# A nanobody against a Mesorhizobium DUF982 protein

The target is a DUF982 domain-containing protein from Mesorhizobium, possibly one domain of a longer chain. Its site was a mostly helical surface with adjoining loops, mixing charged and nonpolar side chains. Every structure and binding outcome described here was computed rather than measured.

Target sequence: MKTDVSFDRPVSVALGPSKNVLVNVASANQAAEVLFTKWPNRRGPRHLEARKMVMAALEDLSQSAAARKAFVEAAEEADILVDAGDQ

Starting nanobody: EVQLQESGGGLVQAGGSLRLSCAASGSTLSDYEVGWYRQAPGKQREVVAVIFSDGTTAYVDSVKGRFTISRDNAKNTVYLQMNSLKPEDTAVYYCNVHDEREPPDLEWGKGTLVTVSS

Backbone model:
Amino acid sequence: MKTDVSFDRPVSVALGPSKNVLVNVASANQAAEVLFTKWPNRRGPRHLEARKMVMAALEDLSQSAAARKAFVEAAEEADILVDAGDQ
Amino acid sequence: EVQLQESGGGLVQAGGSLRLSCAASGSTLSDYEVGWYRQAPGKQREVVAVIFSDGTTAYVDSVKGRFTISRDNAKNTVYLQMNSLKPEDTAVYYCNVHDEREPPDLEWGKGTLVTVSS
């Protein structure tokens, strides 16, 4: 990967069938990997929106905050969010 | 149930072109988000390009401007046109679907090998 778009704060999610694999997602490339190839079967409209926003952020660096927000919402929807790093 | 078959891979020199095909049976692809993915030896599978059900396309930065995903509804097939190929594009390429309403994508196919050489 030549270009990566960093999140201003990482997002931690719990992956795997028993939610025992903690993954710290700090960039749009990392978010894309998780969303497209490692996401649990609990998917809905927030997962679709996150896939769209993360791909947009890979094309336009100014979109990183929107992609991060969409990723957090998808993780909440899937009940895998551990730490959004939010205030 | 949708069944997908990848084809079109092969050996090509750097700078060359290939077109991959993802042919579907059992249902129409026009209702699905279809993605191309690739896995190089010893690496994780990664998304390359996506065509959403509304026709919107998206690409990872490393292939943008070189690869084009497209859909031919008459042939129930999604294509990946790969131009200006580089050795780092060497991988097994897979297609898979998402239903934006229901996730049908549980198993990967065998894929089609693309080897880009000097």
């Amino acid at each position: 990967m030549k270009t990566d778009v960093s999140f201003d704060r990482p997002v931690s999610v719990a992956l795997g069938p028993s939610k025992n694999v903690l993954v710290n997602v700090a960039s749009a490339n990392q978010a894309a990997e998780v969303l497209f190839t490692k996401w649990p079967n609990r998917r809905g409209p927030r997962h679709l929106e996150a896939r769209k926003m993360v791909m947009a952020a890979l094309e336009d660096l100014s979109q990183s905050a929107a992609a991060r927000k969409a990723f957090v919402e998808a993780a909440e929807e899937a009940d895998i969010l551990v730490d959004a790093g939010d205030q | 149930e949708v069944q997908l078959q990848e084809s079109g891979g092969g050996l090509v020199q750097a700078g060359g072109s290939l077109r991959l095909s993802c042919a579907a049976s059992g249902s129409t692809l026009s209702d699905y988000e279809v993605g191309w993915y690739r896995q190089a030896p010893g690496k994780q599978r990664e998304v390359v390009a996506v065509i959403f059900s509304d026709g919107t396309t998206a690409y990872v930065d490393s292939v943008k401007g070189r690869f084009t995903i497209s859909r031919d509804n008459a042939k129930n097939t999604v294509y990946l046109q790969m131009n200006s190929l580089k050795p780092e594009d060497t991988a097994v390429y897979y297609c898979n679907v998402h239903d934006e309403r229901e996730p049908p994508d549980l198993e990967w196919g065998k894929g089609t090998l693309v080897t880009v050489s000097s």

Numbering runs sequentially along each chain, not by an antibody scheme. Each candidate was made from, and compared with, the baseline, the leading design at that point.

## The binding loops and the basic side chains

The first candidate combined Glu33Val in CDR1, Asp54Pro in CDR2 and Pro103Val in CDR3. In summary, it was a predicted setback. The binder's Glu33 and Asp54 had formed salt bridges with target Arg51 and Lys52, while Pro103 lay against target Arg43. No reliable pose emerged, perhaps because nonpolar replacements could not pair with those charges.

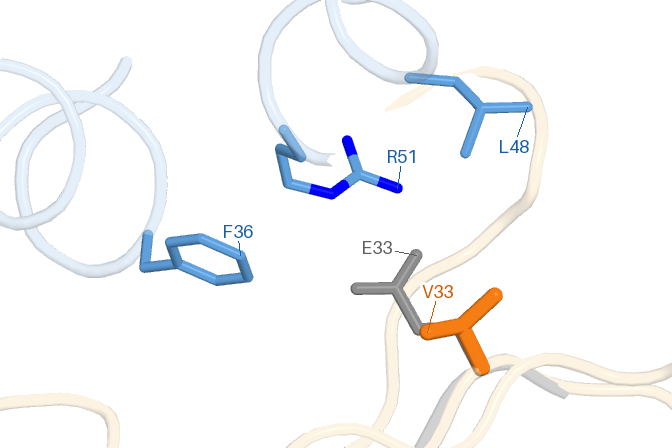
Glu33Val overlaid on the earlier pose near target Phe36, Leu48 and Arg51, with the old side chain gray, the new orange and the target blue. Throughout, dashed lines are the polar contacts of just the one model drawn; the text follows the consensus of the predictions, so the two can differ.

His98Phe with Glu102Arg, both in CDR3, was likely an improvement in predicted binding. His98 had hydrogen-bonded to target Arg43, whereas Phe98 rested against target Arg43, His47 and Arg51. Position 102, previously without a lasting contact, gained a backbone hydrogen bond to Arg43. Aromatic rings pair well with arginine, which may have helped, but neither edit was isolated. Both entered the baseline.

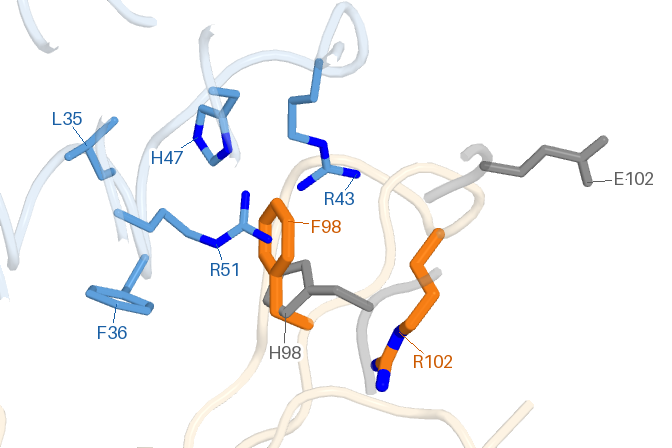
His98Phe and Glu102Arg near target Phe36, Arg43, His47 and Arg51.

After Pro103Leu alone, modelled binding moved downward. Proline had grazed target Arg43, but leucine found no consistent partner, and the binder's Arg102 lost its hydrogen bond. Removing the rigid proline may have unsettled CDR3.

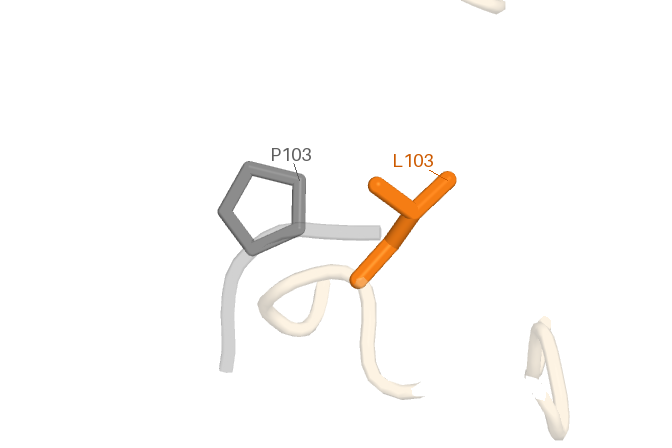
Pro103Leu, with the old binder overlaid on the new pose and no target residue near enough to draw.

Pro103Leu returned alongside Pro104Val in CDR3 and Leu29Ile in CDR1. The predicted result was an improvement. The pose shifted: Leu103 now lay against target Arg43 and Gly44, while position 104 traded target Pro40 and Asn41 for a light touch on Arg43. Position 29 stayed out of contact. The binder's Tyr37, Gln44 and Val47 regained target Thr37, Lys38 and Phe36, respectively. The leucine's value apparently depended on its companions, and all three edits were carried forward.

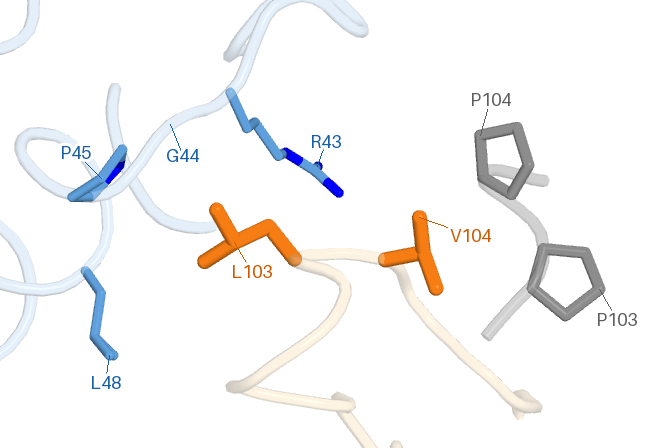
Pro103Leu and Pro104Val near target Arg43, Gly44, Pro45 and Leu48, with the old binder overlaid on the new pose.

## The surface around target Phe36 and Arg51

Ser30Gly in CDR1 with Phe98Gln was likely a large setback in predicted binding. Ser30 had no regular partner, but Phe98 had leaned on target Arg51. The complex could not be placed with confidence, possibly for want of that ring.

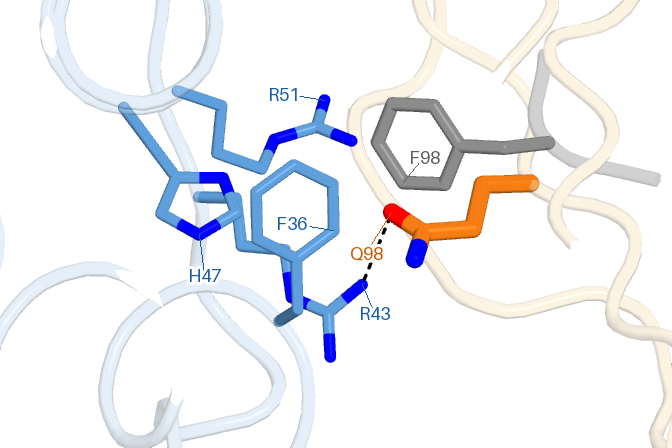
Phe98Gln near target Phe36, Arg43, His47 and Arg51.

With Phe52Pro and Tyr59Thr in CDR2 and Asp105Tyr in CDR3, modelled binding fell sharply. Phe52 had covered target Arg51, Lys52 and Met55, a patch that proline left bare. Thr59 kept the backbone hydrogen bond to target Glu59. Tyr105 exchanged a salt bridge with target Arg43 for packing against Arg43 and His47 and hydrogen bonds to Arg51 and the Leu35 and Phe36 backbone. These gains apparently did not repay the losses.

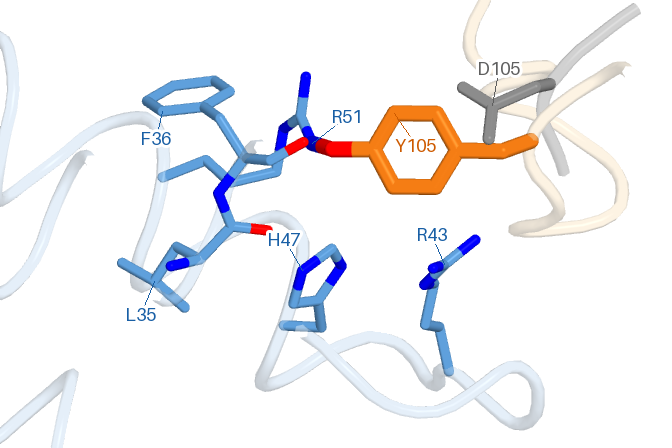
Asp105Tyr near target Leu35, Phe36, Arg43, His47 and Arg51.

For Val50Trp in CDR2 with Val104Tyr, the prediction was a large setback. Val50 had sat against target Phe36, and Val104 had brushed Arg43. No dependable pose remained, and either bulky ring might have crowded the interface.

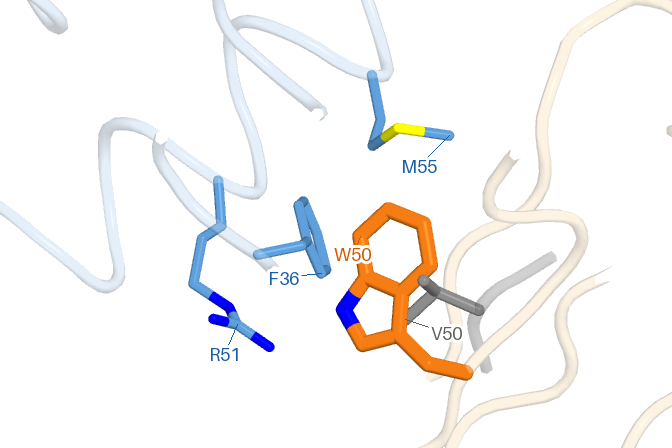
Val50Trp near target Phe36, Arg51 and Met55.

Phe98Tyr alone was likely a severe setback in the model. It added only a hydroxyl to the ring beside target Arg51, yet the pose became uncertain. That spot seemed to accommodate the extra polar group poorly.

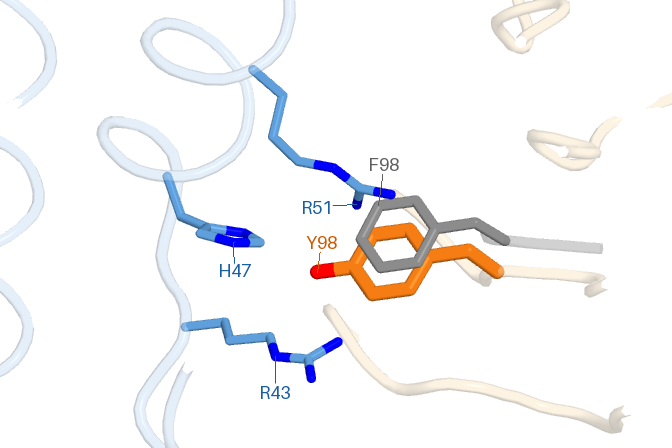
Phe98Tyr near target Arg43, His47 and Arg51.

After Phe52Tyr, Tyr59Leu and Phe98Ser, computed binding moved far downward. Both phenylalanines flanking target Arg51 were altered, along with the residue whose backbone bonded to target Glu59. With no trustworthy pose, the cause could not be assigned.

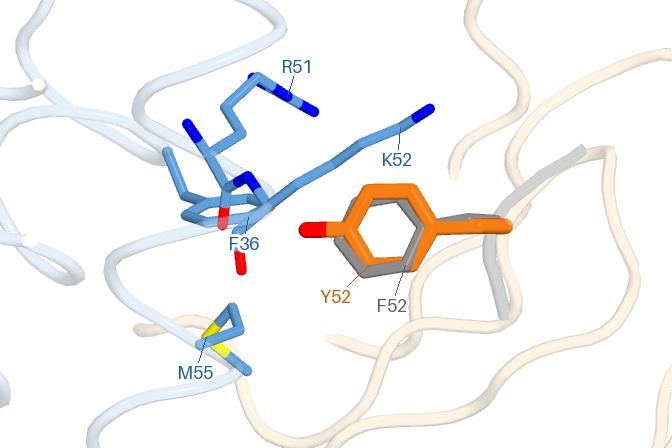
Phe52Tyr overlaid on the earlier pose near target Phe36, Arg51, Lys52 and Met55.

The next candidate changed CDR3 through Glu100Tyr, Val104Tyr and Asp105Glu. The forecast was a major setback. The original residues had met target Leu48 and Arg43, with Asp105 supplying the salt bridge. No clear pose formed; although the charge at 105 was preserved, three larger side chains may not have fitted.

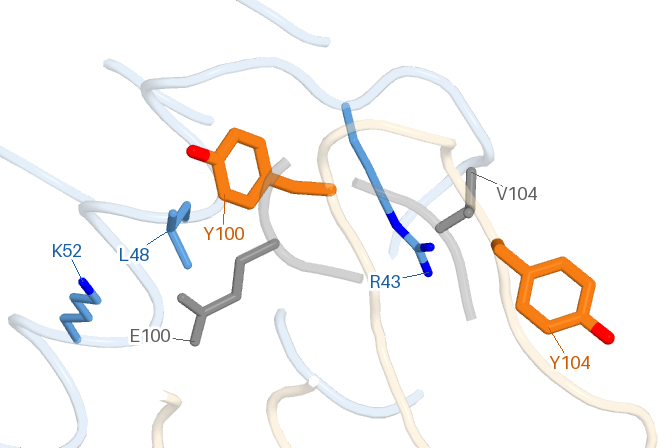
Glu100Tyr and Val104Tyr overlaid on the earlier pose near target Arg43, Leu48 and Lys52.

Phe52Lys alone was likely a large setback in predicted binding. It put a positive charge where the ring had rested on target Arg51, Lys52 and Met55, and no convincing pose survived. Lost packing and charge repulsion were both plausible causes.

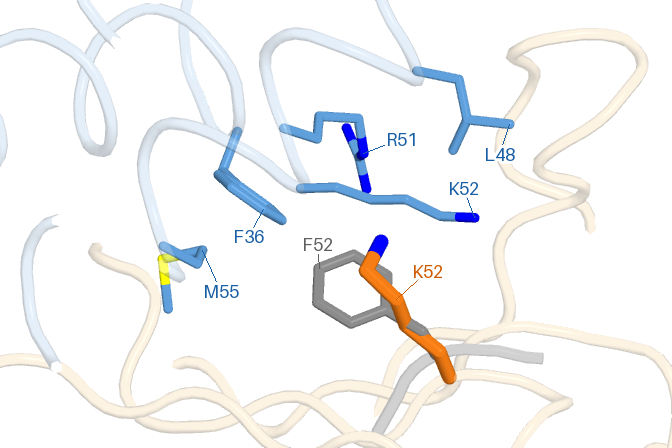
Phe52Lys overlaid on the earlier pose near target Phe36, Arg51, Lys52 and Met55.

With Glu33Leu, Phe52Ser and Phe98Ile, modelled binding dropped steeply. The edits removed the acid and both rings attending target Arg51, which may explain why the binder found no settled position.

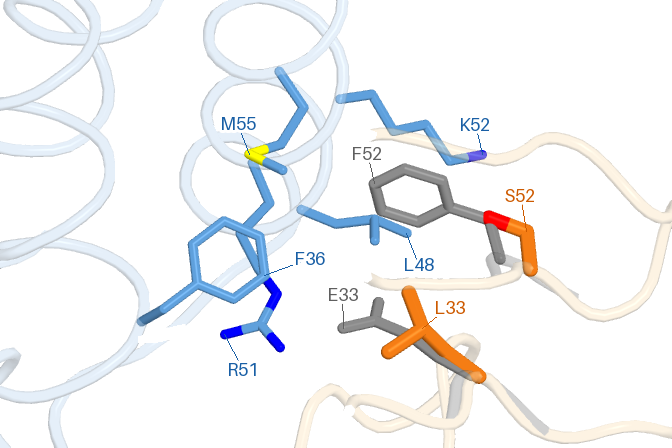
Phe52Ser and Glu33Leu overlaid on the earlier pose near target Phe36, Leu48, Arg51 and Lys52.

For Glu33Trp, Phe52Tyr and Tyr59Leu, the computed result was a large setback. Tryptophan could not reproduce the salt bridge to target Arg51, and tyrosine added a hydroxyl to the ring beside target Met55. The pose was unresolved, as was each edit's share.

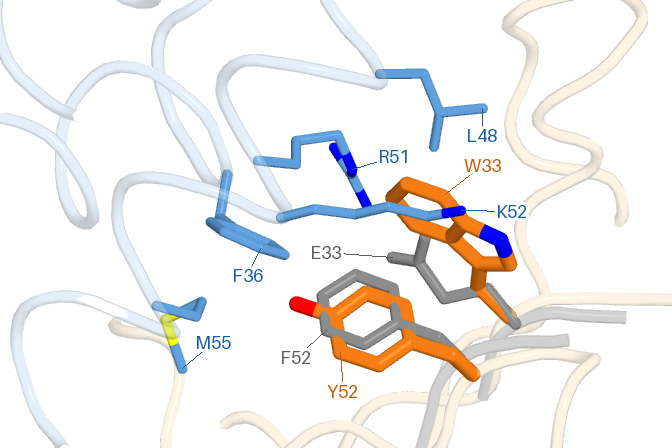
Phe52Tyr and Glu33Trp overlaid on the earlier pose near target Phe36, Arg51, Lys52 and Met55.

## The CDR2 edge and its neighbors

Ala58Gly in CDR2 was likely an improvement in predicted binding. Alanine had pressed against target Met55, which glycine only skimmed, and the binder's Tyr59 lost its backbone hydrogen bond to target Glu59. The contacts did not explain the gain. Gly58 joined the baseline.

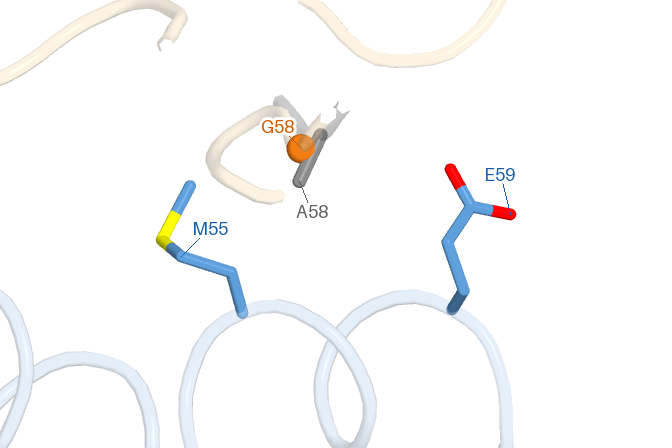
Ala58Gly near target Met55 and Glu59.

After Tyr59Val with Phe98Tyr, modelled binding moved downward. Position 59 kept its faint contact with target Met55 and Leu58. Tyr98 stayed against target Arg51 and hydrogen-bonded to Arg43, but Arg43 lost its backbone hydrogen bond with the binder's Leu103 and its salt bridge with Asp105. The hydroxyl may have displaced better partners.

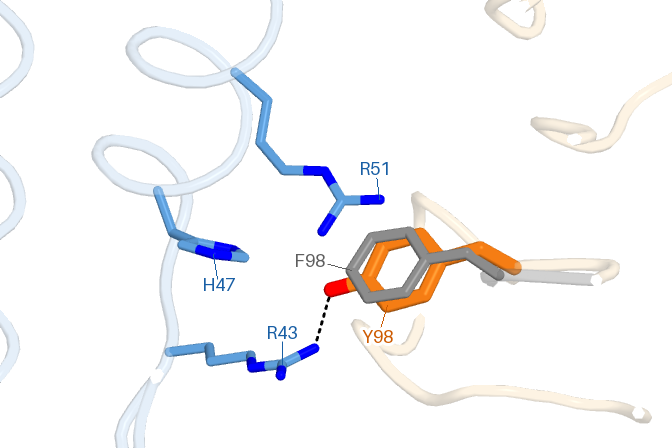
Phe98Tyr near target Arg43, His47 and Arg51.

For Val50Ser alone, the prediction was a large setback. Valine had contacted target Phe36, whereas serine lay by target Pro45, suggesting a displaced binder. A small polar group was probably a poor match for the Phe36 ring.

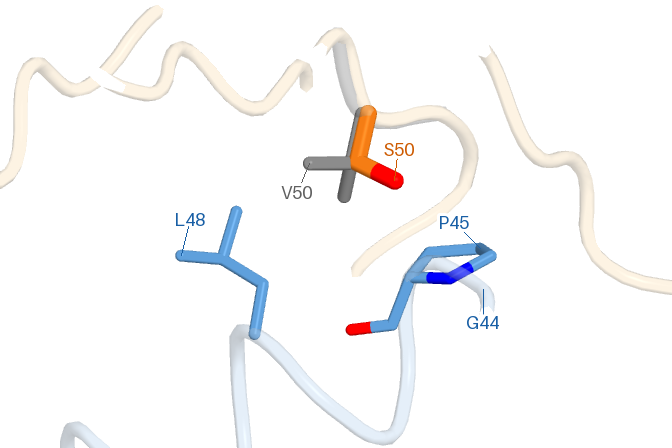
Val50Ser near target Gly44, Pro45 and Leu48, with the old binder overlaid on the new pose.

Gly58Arg, Glu100Thr and Asp105Thr together were likely a major setback in the model. Arg58 reached target Met55 and Ala56 and formed a salt bridge with Glu59, while Thr100 retained target Leu48. Thr105, however, barely reached target Arg43. The lost salt bridge there, or the bulk at 58, may have outweighed the new contacts.

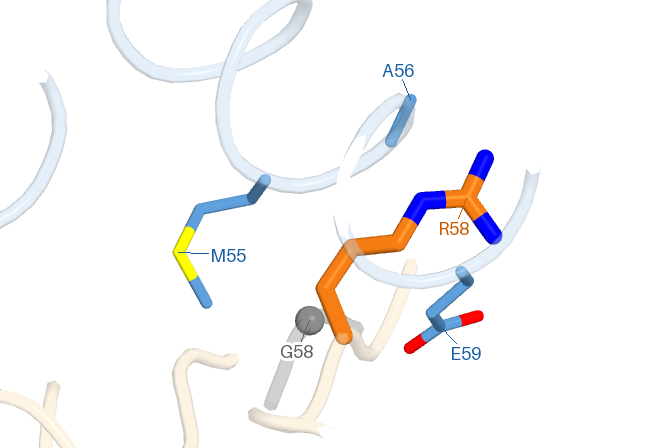
Gly58Arg near target Met55, Ala56 and Glu59.

## The interface at target Arg43 and Lys52

With Phe98Tyr, Leu103Lys and Asp105Pro, computed binding fell far. Tyr98 kept target Arg43 but lost Arg51. Lys103 gave up leucine's packing and backbone hydrogen bond, merely brushing Arg43, and Pro105 could form no salt bridge. Adding a positive charge while removing an acid probably suited this basic patch badly.

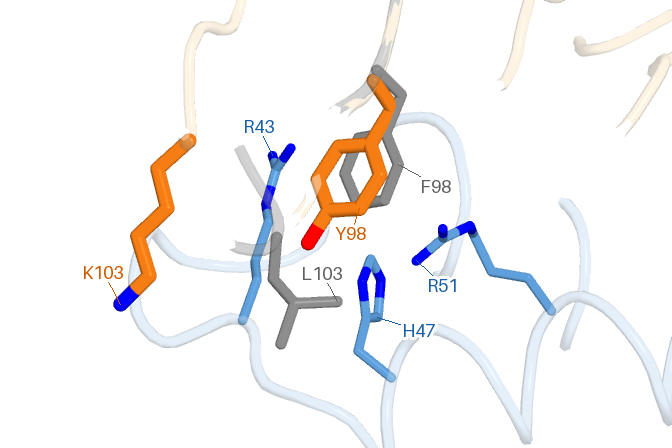
Leu103Lys and Phe98Tyr near target Arg43, His47 and Arg51, with the old binder overlaid on the new pose.

For Asp54Ala, the predicted result was a neutral change. The salt bridge to target Lys52 vanished and alanine made no replacement contact, so that pair apparently contributed little. The baseline kept Asp54.

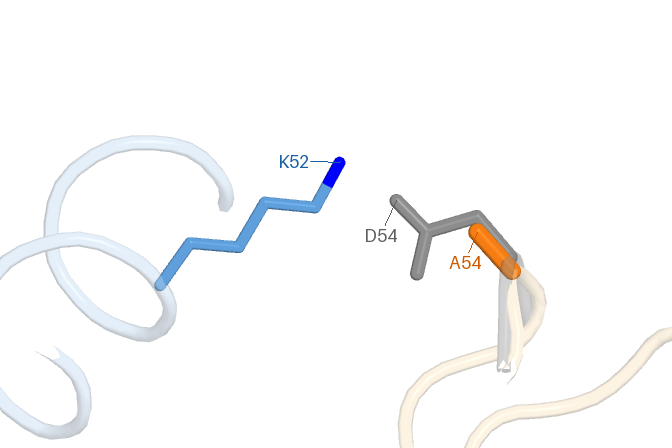
Asp54Ala near target Lys52.

## The whole interface

The best design was the Ala58Gly candidate, which also carried Leu29Ile, His98Phe, Glu102Arg, Pro103Leu and Pro104Val. Its predicted binding was far better than the starting nanobody's, and its interface was modelled with confidence.

Final nanobody: EVQLQESGGGLVQAGGSLRLSCAASGSTISDYEVGWYRQAPGKQREVVAVIFSDGTTGYVDSVKGRFTISRDNAKNTVYLQMNSLKPEDTAVYYCNVFDERRLVDLEWGKGTLVTVSS

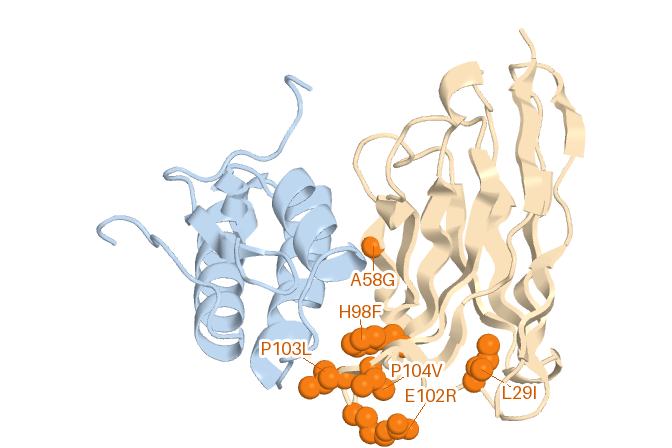
The final complex, with the target pale blue, the binder pale orange and side chains that differ from the start as orange spheres.

The predictions favored phenylalanines at binder positions 52 and 98, flanking target Arg51, and a compact nonpolar Val50 against target Phe36, supported by framework Tyr37 and Val47. Glycine was preferred to alanine at 58, and leucine suited 103 only in company with the edits at 29 and 104. The binder's Glu33 and Asp105 appeared worth keeping opposite target Arg51 and Arg43, though neither was changed alone, while Asp54 seemed dispensable. The binder's Glu46 and Asp61 remained near like charges on target Glu33 and Asp4, and no edit tested them.

The predictions argued against a hydroxyl on the ring at 98, a positive charge at 52 and serine at 50. Less directly, they discouraged added bulk at 50 and in CDR3, and new contacts made at the expense of those around target Arg43 and Arg51.